# A helical minibinder against an HD-GYP domain-containing protein

An aspartate sits amid alanine, valine and leucine side chains on one helix of the target, an HD-GYP domain-containing protein from Gammaproteobacteria. A 68-residue minibinder lays two helices across this surface.

Target sequence: MAEATGRKPPEEVKKPEYSYTANALIEAYDVISRSRRYEQGAPLALGIADLNAYCEQYELPVERYIFNAVIFDLDNQFIDEAYKKMKKKSA

Starting binder: SKAEKIIKRFDKLLKEVAKKGNEEHFEDFMAAFEVIMVPLGLISEKEYEKLYKKFKKKFEELLEEKKQ

Computed backbone of the complex, before any changes:
């Protein structure tokens, strides 16, 4: 990594690509998702404690209140999709 | 729709960004919006550009209200 293409934000390189910050948020969500609990095969939503644990181990790419909102919105999408899928199967 | 629900959620988040933050936080907000909407194919790049302008206009209006 380190020096290949920088750890600095590549803003004007290509806006169609995800910014450095956006990629960091995706990676954070992937890491936090490893802590997800399941109940009877159904995924449980991530909680603030899961985010707190991440923040203790890693530096955040954005302010905490933005980080919280993003991770929870990503998780809301995942949970909604998972429950829709189970709803259709159980009908 | 899913995209509409997320846009509404980000519209609420924008109020917090204006309350607590500055233009740098706004750019972080837009990066966050991008990661949610674009990888999942919920909006096109053209739609992203339109929403960027709308969110920026709202952000500037909210900052003006905050100063008052």
């Amino acid at each position: 990594m380190a020096e290949a293409t920088g750890r600095k934000p590549p803003e004007e390189v290509k806006k169609p690509e995800y910014s450095y910050t956006a990629n960091a948020l995706i990676e954070a969500y992937d890491v936090i998702s490893r802590s997800r609990r399941y109940e009877q095969g159904a995924p449980l939503a991530l909680g603030i404690a899961d985010l707190n644990a991440y923040c203790e181990q890693y530096e955040l790419p954005v302010e905490r209140y933005i980080f919280n909102a993003v991770i929870f919105d990503l998780d809301n999408q995942f949970i909604d999709e998972a429950y829709k899928k189970m709803k259709k199967k159980s009908a | 729709s899913k995209a509409e629900k997320i846009i509404k959620r980000f519209d609420k988040l924008l109020k917090e960004v204006a309350k607590k933050g500055n233009e740098e936080h706004f750019e972080d907000f837009m990066a966050a919006f991008e990661v949610i909407m674009v990888p999942l194919g919920l909006i096109s790049e053209k739609e992203y550009e339109k929403l960027y302008k709308k969110f920026k206009k709202k952000f500037e209006e909210l900052l003006e209200e905050k100063k008052q």

At the start, binder helix 1 pairs Arg9 with that aspartate, Asp73, and reaches target Tyr65. Helix 2 covers target Val70 and Leu74 and extends to Tyr18 and Ile26.

All structures here are predicted, and every outcome is computed from their interfaces rather than measured. Each variant makes replacements in the best design so far, and they are carried forward only where stated.

## Helix 2 and the following loop

Replacing glutamate 34 to isoleucine is predicted to be neutral. Either side chain rests against target Tyr18, so this contact does not appear to need a charge. Binder Val35 also reaches target Leu74, without evident benefit.

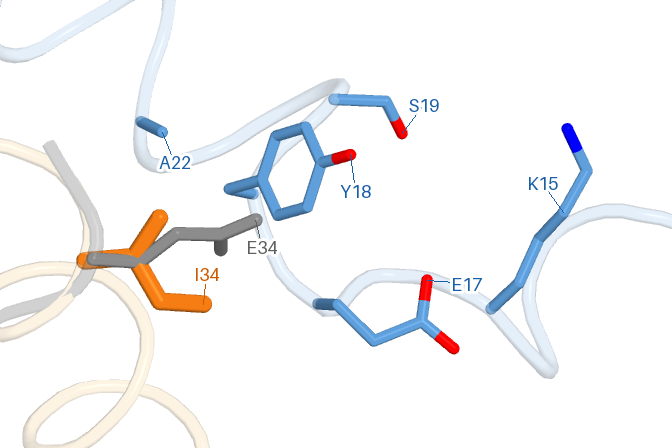
Glutamate 34 to isoleucine, with the old side chain gray, the new one orange, and target residues including Tyr18 and Ser19 blue. In every panel, a dashed line is a polar contact in that particular model; a bond that most other predictions lack is treated as absent in the text.

Leucine 42 to isoleucine leaves the prediction about level. Both isomers only graze target Gln77 from the binder loop, so moving the branch point alters little.

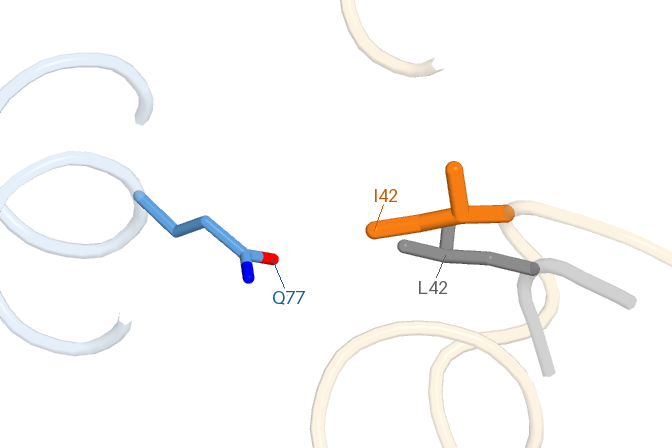
Leucine 42 to isoleucine, beside target Gln77.

## The target surface from Val62 to Gln77

With phenylalanine 10 to tryptophan, the modelled interface improves greatly. The phenylalanine on helix 1 hardly reaches target Asp73, whereas tryptophan lies against Ala69 and Val70 and hydrogen bonds to Asp73. Its indole probably suits this spot by combining a broad nonpolar face with an NH donor. On helix 2, Val35 gains target Leu74, and the Ile36 backbone hydrogen bonds to target Gln77. This variant becomes the best design so far.

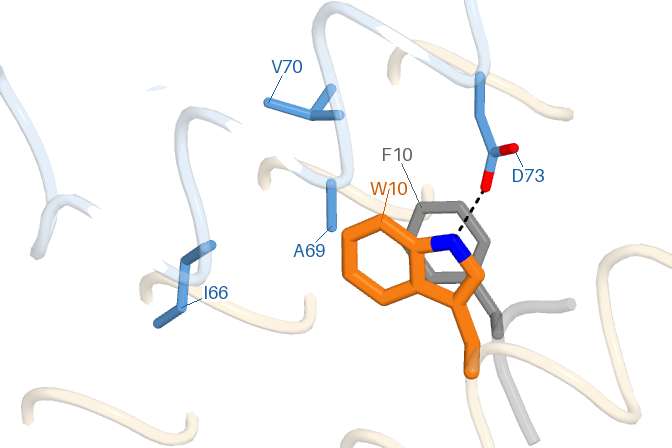
Phenylalanine 10 to tryptophan, with target Ile66, Ala69, Val70 and Asp73.

Valine 17 to tryptophan, together with aspartate 28 to serine, is predicted to be severely damaging. Beforehand, Val17 on helix 1 meets target Tyr65 and Asp28 on helix 2 meets target Val62. Afterwards, the binder cannot be placed reliably. Crowding by the indole is plausible, but neither replacement is tested alone.

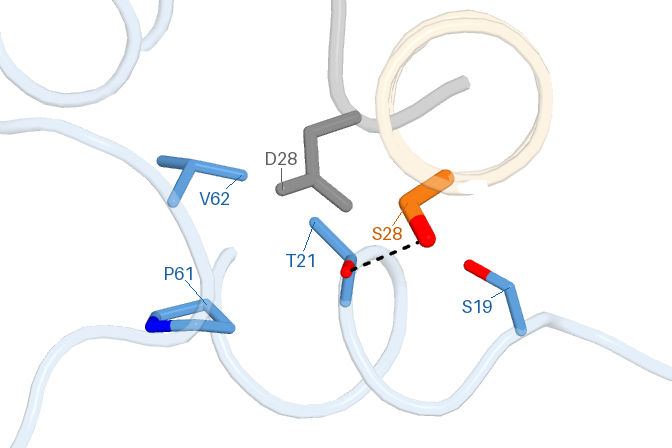
Aspartate 28 to serine, with target Ser19, Thr21, Pro61 and Val62.

A variant combining tryptophan 10 to phenylalanine with isoleucine 36 to asparagine comes out far behind in the prediction. Position 10 gives up its packing and its hydrogen bond. Asparagine adds hydrogen bonds to target Gln77 and the backbone of Val70 and Leu74, but these may not repay the cost of burying an amide. Since the variant also undoes a large gain, the asparagine's own effect is unclear.

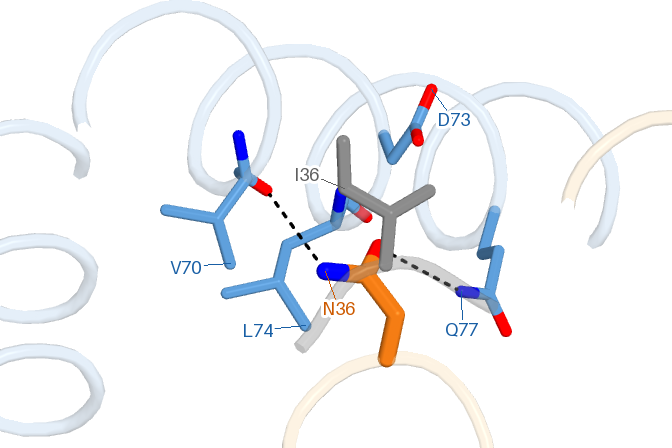
Isoleucine 36 to asparagine, among target Val70, Asp73, Leu74 and Gln77.

Isoleucine 36 to histidine, made alone, is predicted to be deleterious. Histidine hydrogen bonds to target Asp73 but loses Val70, Leu74 and the backbone bond to Gln77. Elsewhere, binder His25 and Glu34 gain hydrogen bonds, and Pro39 shifts from target Tyr18 to Ile26. The added polar contacts seem a poor exchange for nonpolar packing.

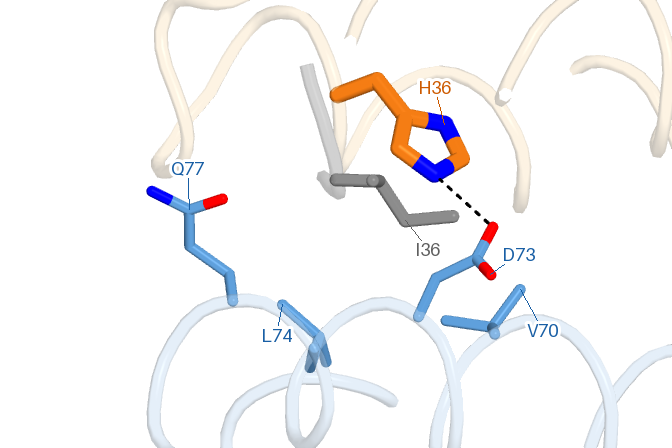
Isoleucine 36 to histidine, with target Val70, Asp73, Leu74 and Gln77.

When valine 17 to isoleucine accompanies glutamate 34 to threonine, the modelled interface deteriorates sharply. Ile17 keeps target Tyr65 and adds Ile66, and Thr34 sits closer against target Tyr18 than the glutamate does, while binder Glu16 loses Tyr65. These contacts do not explain so large a drop or show which replacement causes it.

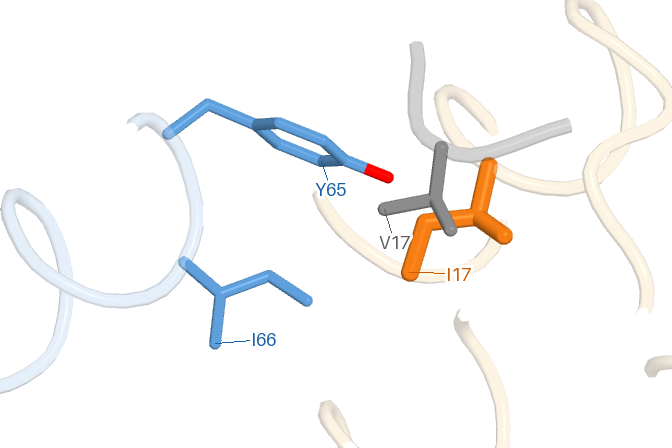
Valine 17 to isoleucine, next to target Tyr65 and Ile66.

The pair lysine 2 to glutamate and isoleucine 36 to methionine is predicted to be damaging. Lys2, on helix 1, forms a salt bridge with target Glu81, though it also lies near Lys84. Glutamate forfeits that bridge and approaches the like charge of target Asp80. Methionine retains target Asp73 and Leu74 but loses Val70 and the backbone bond to Gln77, and binder Val35 leaves Leu74. Repulsion and poorer packing could both contribute.

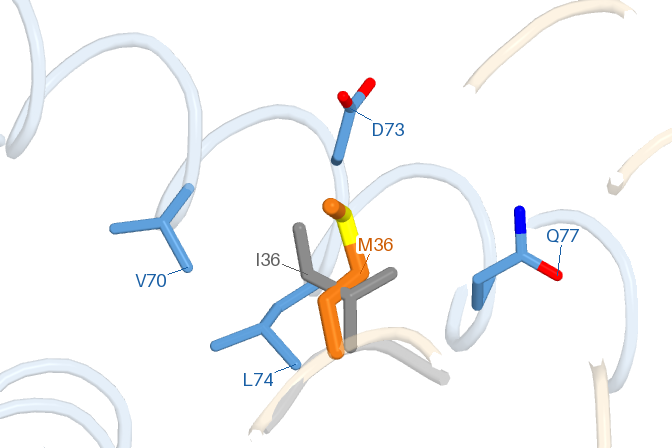
Isoleucine 36 to methionine, facing target Val70, Asp73, Leu74 and Gln77.

## The end of helix 2 and the Asp73 salt bridge

Proline 39 to phenylalanine is predicted to be tolerated, without gain. The new ring meets target Ile26 instead of Tyr18. Binder Leu40 picks up target Leu74 while Ile36 loses its backbone bond to Gln77, in what looks like an even trade.

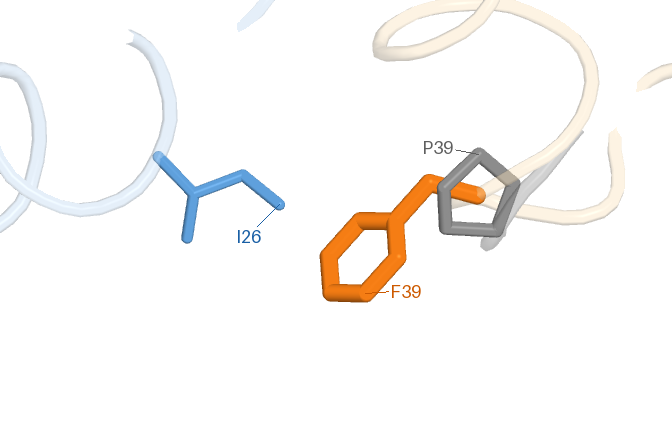
Proline 39 to phenylalanine near target Ile26, with the old binder laid onto the new pose.

Leucine 40 to valine plus leucine 42 to alanine puts the design far behind in the prediction. In the best design so far, both leucines lean on target Gln77. Valine scarcely reaches it, and alanine makes no lasting target contact. Shortening both probably uncovers this edge of the interface, and new contacts from binder Val35 to target Leu25 and Val70 do not compensate.

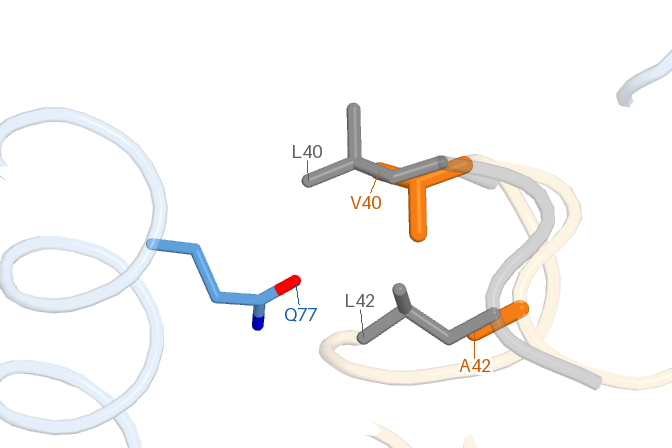
Leucine 40 to valine and leucine 42 to alanine, around target Gln77.

On helix 1, arginine 9 to lysine is predicted to be neutral. Lysine preserves the salt bridge to target Asp73 and also lies against that residue, suggesting that either positive side chain serves. Arginine stays in place.

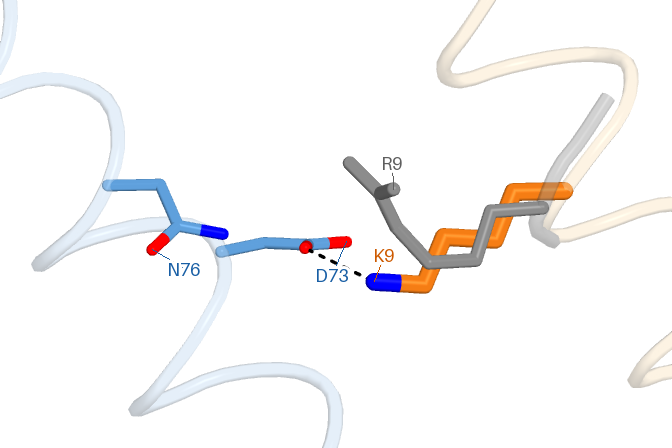
Arginine 9 to lysine, with target Asp73 and Asn76.

Proline 39 to tyrosine is predicted to be advantageous and is carried forward. Tyrosine spans target Tyr18 and Ile26, where proline reaches only the former and phenylalanine only the latter. The changes at binder Leu40 and Ile36 match those seen with phenylalanine, so the hydroxyl probably makes the difference, perhaps by favoring a ring position that serves both neighbors.

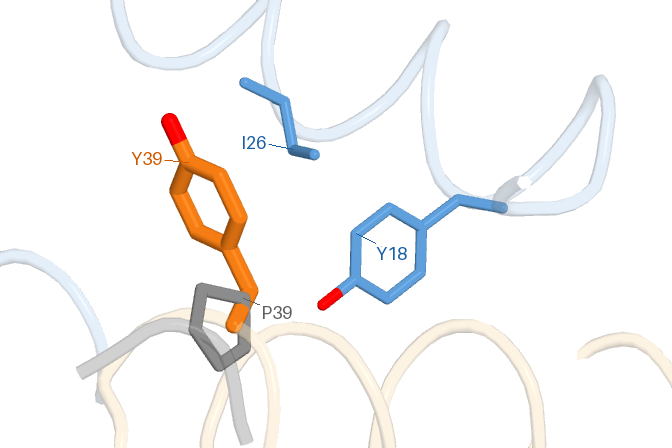
Proline 39 to tyrosine, with target Tyr18 and Ile26.

## Helix 1 and the surroundings of Tyr65

After glutamate 16 to isoleucine, the modelled interface deteriorates. Both residues contact target Tyr65, so the contacts offer no explanation. A flexible, charged side chain may simply suit this helical position better than a branched, nonpolar one.

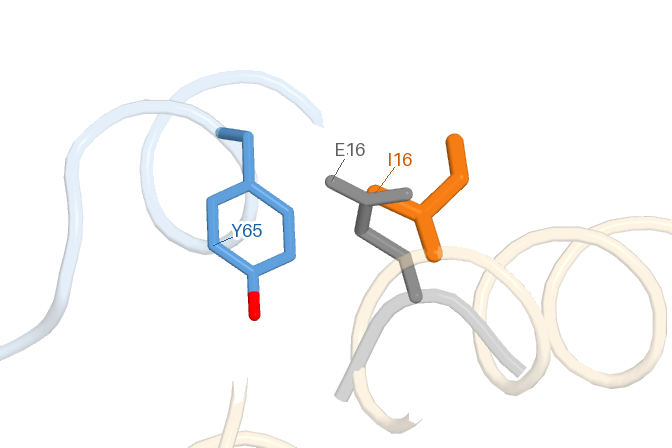
Glutamate 16 to isoleucine, beside target Tyr65.

Isoleucine 6 to glutamine is predicted to be deleterious. Isoleucine brushes target Asp73 and Gln77, and glutamine brushes only Asp73. So faint a change explains little, although a nonpolar residue here might support the binder's own packing.

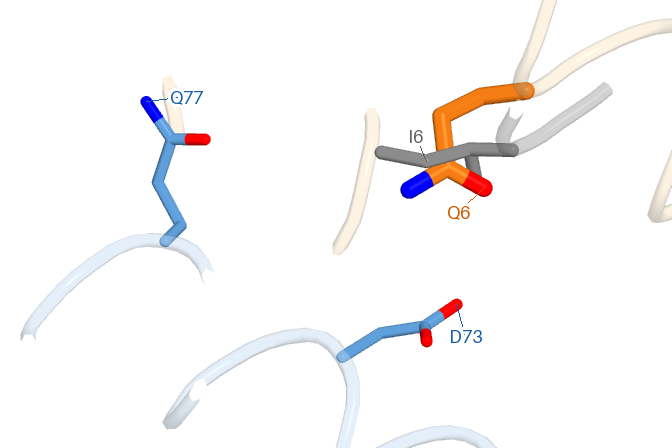
Isoleucine 6 to glutamine, near target Asp73 and Gln77.

The variant with leucine 13 to glutamine comes out behind in the prediction. Leucine sits against target Tyr65, whereas glutamine only skims Ala69. Binder Val17 loses Tyr65 too, although His25 gains packing and a hydrogen bond there and Val35 reaches target Val70. The tyrosine ring appears to favor nonpolar cover from this part of helix 1.

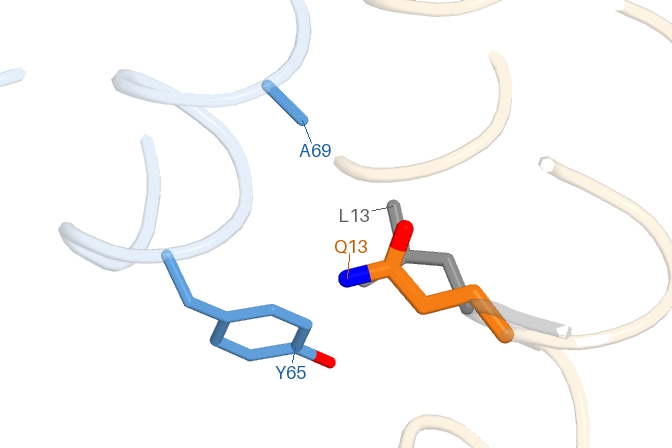
Leucine 13 to glutamine, with target Tyr65 and Ala69.

Combining arginine 9 to lysine with histidine 25 to valine is predicted to be beneficial, and both replacements are kept. Lys9 maintains the salt bridge and adds packing at target Asp73. Val25, on helix 2, touches target Glu63 just as histidine does. The lysine alone is neutral in an earlier design, which points to the valine or the combination, but the contacts do not reveal why.

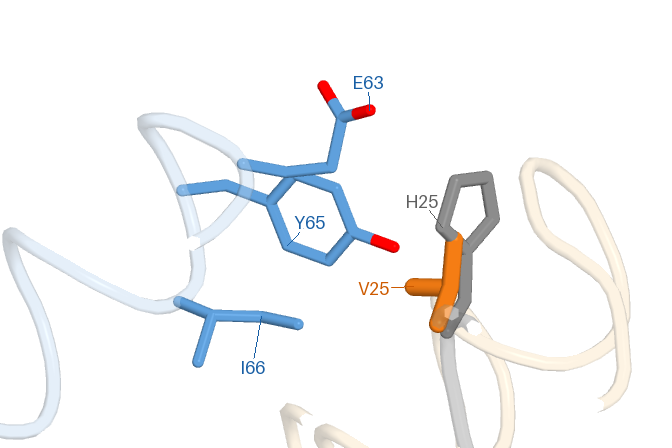
Histidine 25 to valine, with target Glu63, Tyr65 and Ile66.

## The binder loop and the Leu74 patch

Serine 44 to threonine makes little difference to the prediction. Neither loop residue holds a contact with the target. A salt bridge appears between binder Lys2 and target Asp80, without apparent advantage.

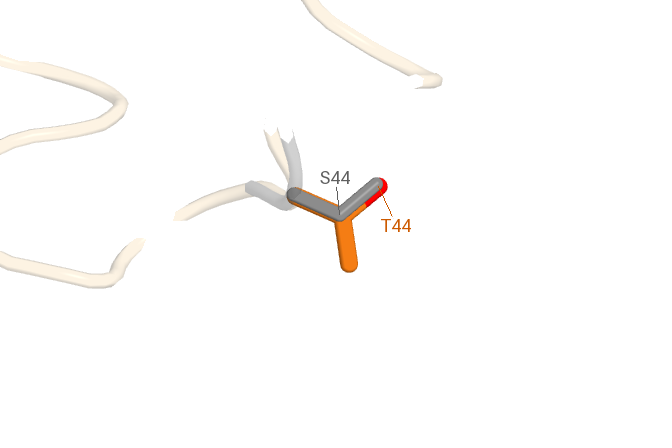
Serine 44 to threonine, with no target residue near enough to draw.

Leucine 40 to lysine is predicted to be tolerated. Lysine keeps the contacts with target Leu74 and Gln77, probably because its long hydrocarbon stem can stand in for leucine. Binder Ile36 and Leu42 regain contact with Gln77, while Lys2 loses its bridge to target Glu81.

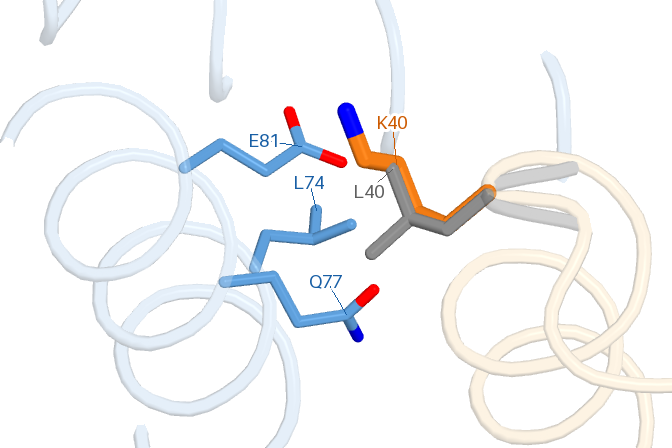
Leucine 40 to lysine, with target Leu74, Gln77 and Glu81.

Isoleucine 36 to leucine comes out level in the prediction. The side chain stays against target Asp73 and exchanges Val70 for Leu74, apparently one nonpolar contact for an equivalent one.

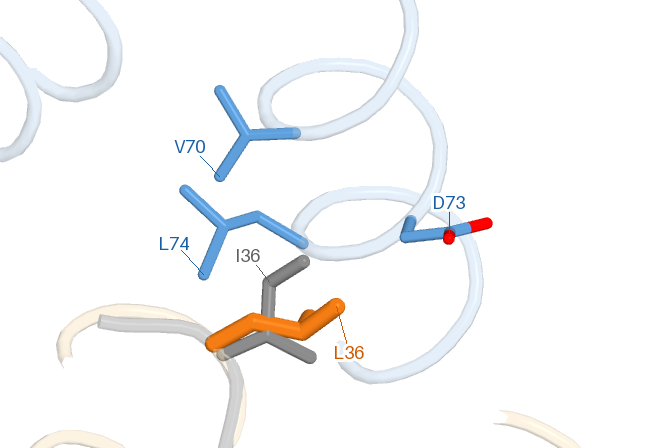
Isoleucine 36 to leucine, with target Val70, Asp73 and Leu74.

## The whole interface

The best design overall carries arginine 9 to lysine, phenylalanine 10 to tryptophan, histidine 25 to valine and proline 39 to tyrosine. It comes out far ahead of the start in the prediction, with a confidently modelled interface in which Tyr39 also makes a backbone hydrogen bond to target Tyr18.

Final binder: SKAEKIIKKWDKLLKEVAKKGNEEVFEDFMAAFEVIMVYLGLISEKEYEKLYKKFKKKFEELLEEKKQ

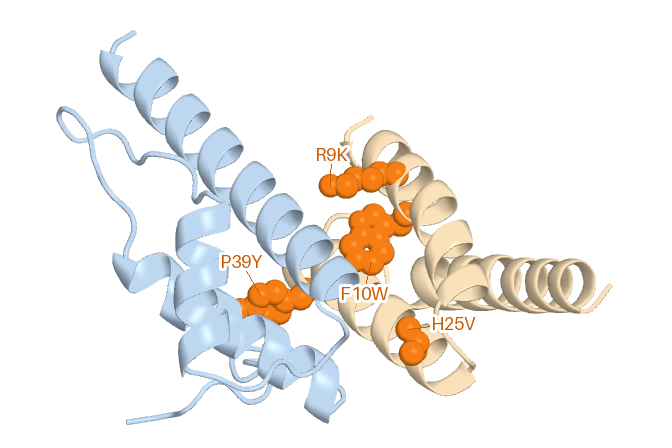
The final complex, with the target pale blue, the binder pale orange and the side chains that differ from the start as orange spheres.

The predictions favor a binder that meets both the charge of target Asp73 and the nonpolar surface around it. Tryptophan at binder position 10 does both and gives the largest gain, alongside lysine or arginine at 9. Isoleucine or leucine at 36 covers the target's Val70 and Leu74 patch, and tyrosine at 39 spans its Tyr18 and Ile26. Around target Tyr65, the favored binder residues are Leu13, Glu16 and Val17, with Val25 nearby favored in company with Lys9. Near target Gln77, leucine or lysine serves at 40, and leucine or isoleucine at 42.

The predictions argue against glutamine at binder positions 6 or 13, histidine at 36, isoleucine at 16, and shortening 40 and 42 together. Enlarging residue 17 and reversing the charge at 2 also look risky, though both are seen only in paired replacements. Extra hydrogen bonds are not favored when they cost nonpolar packing.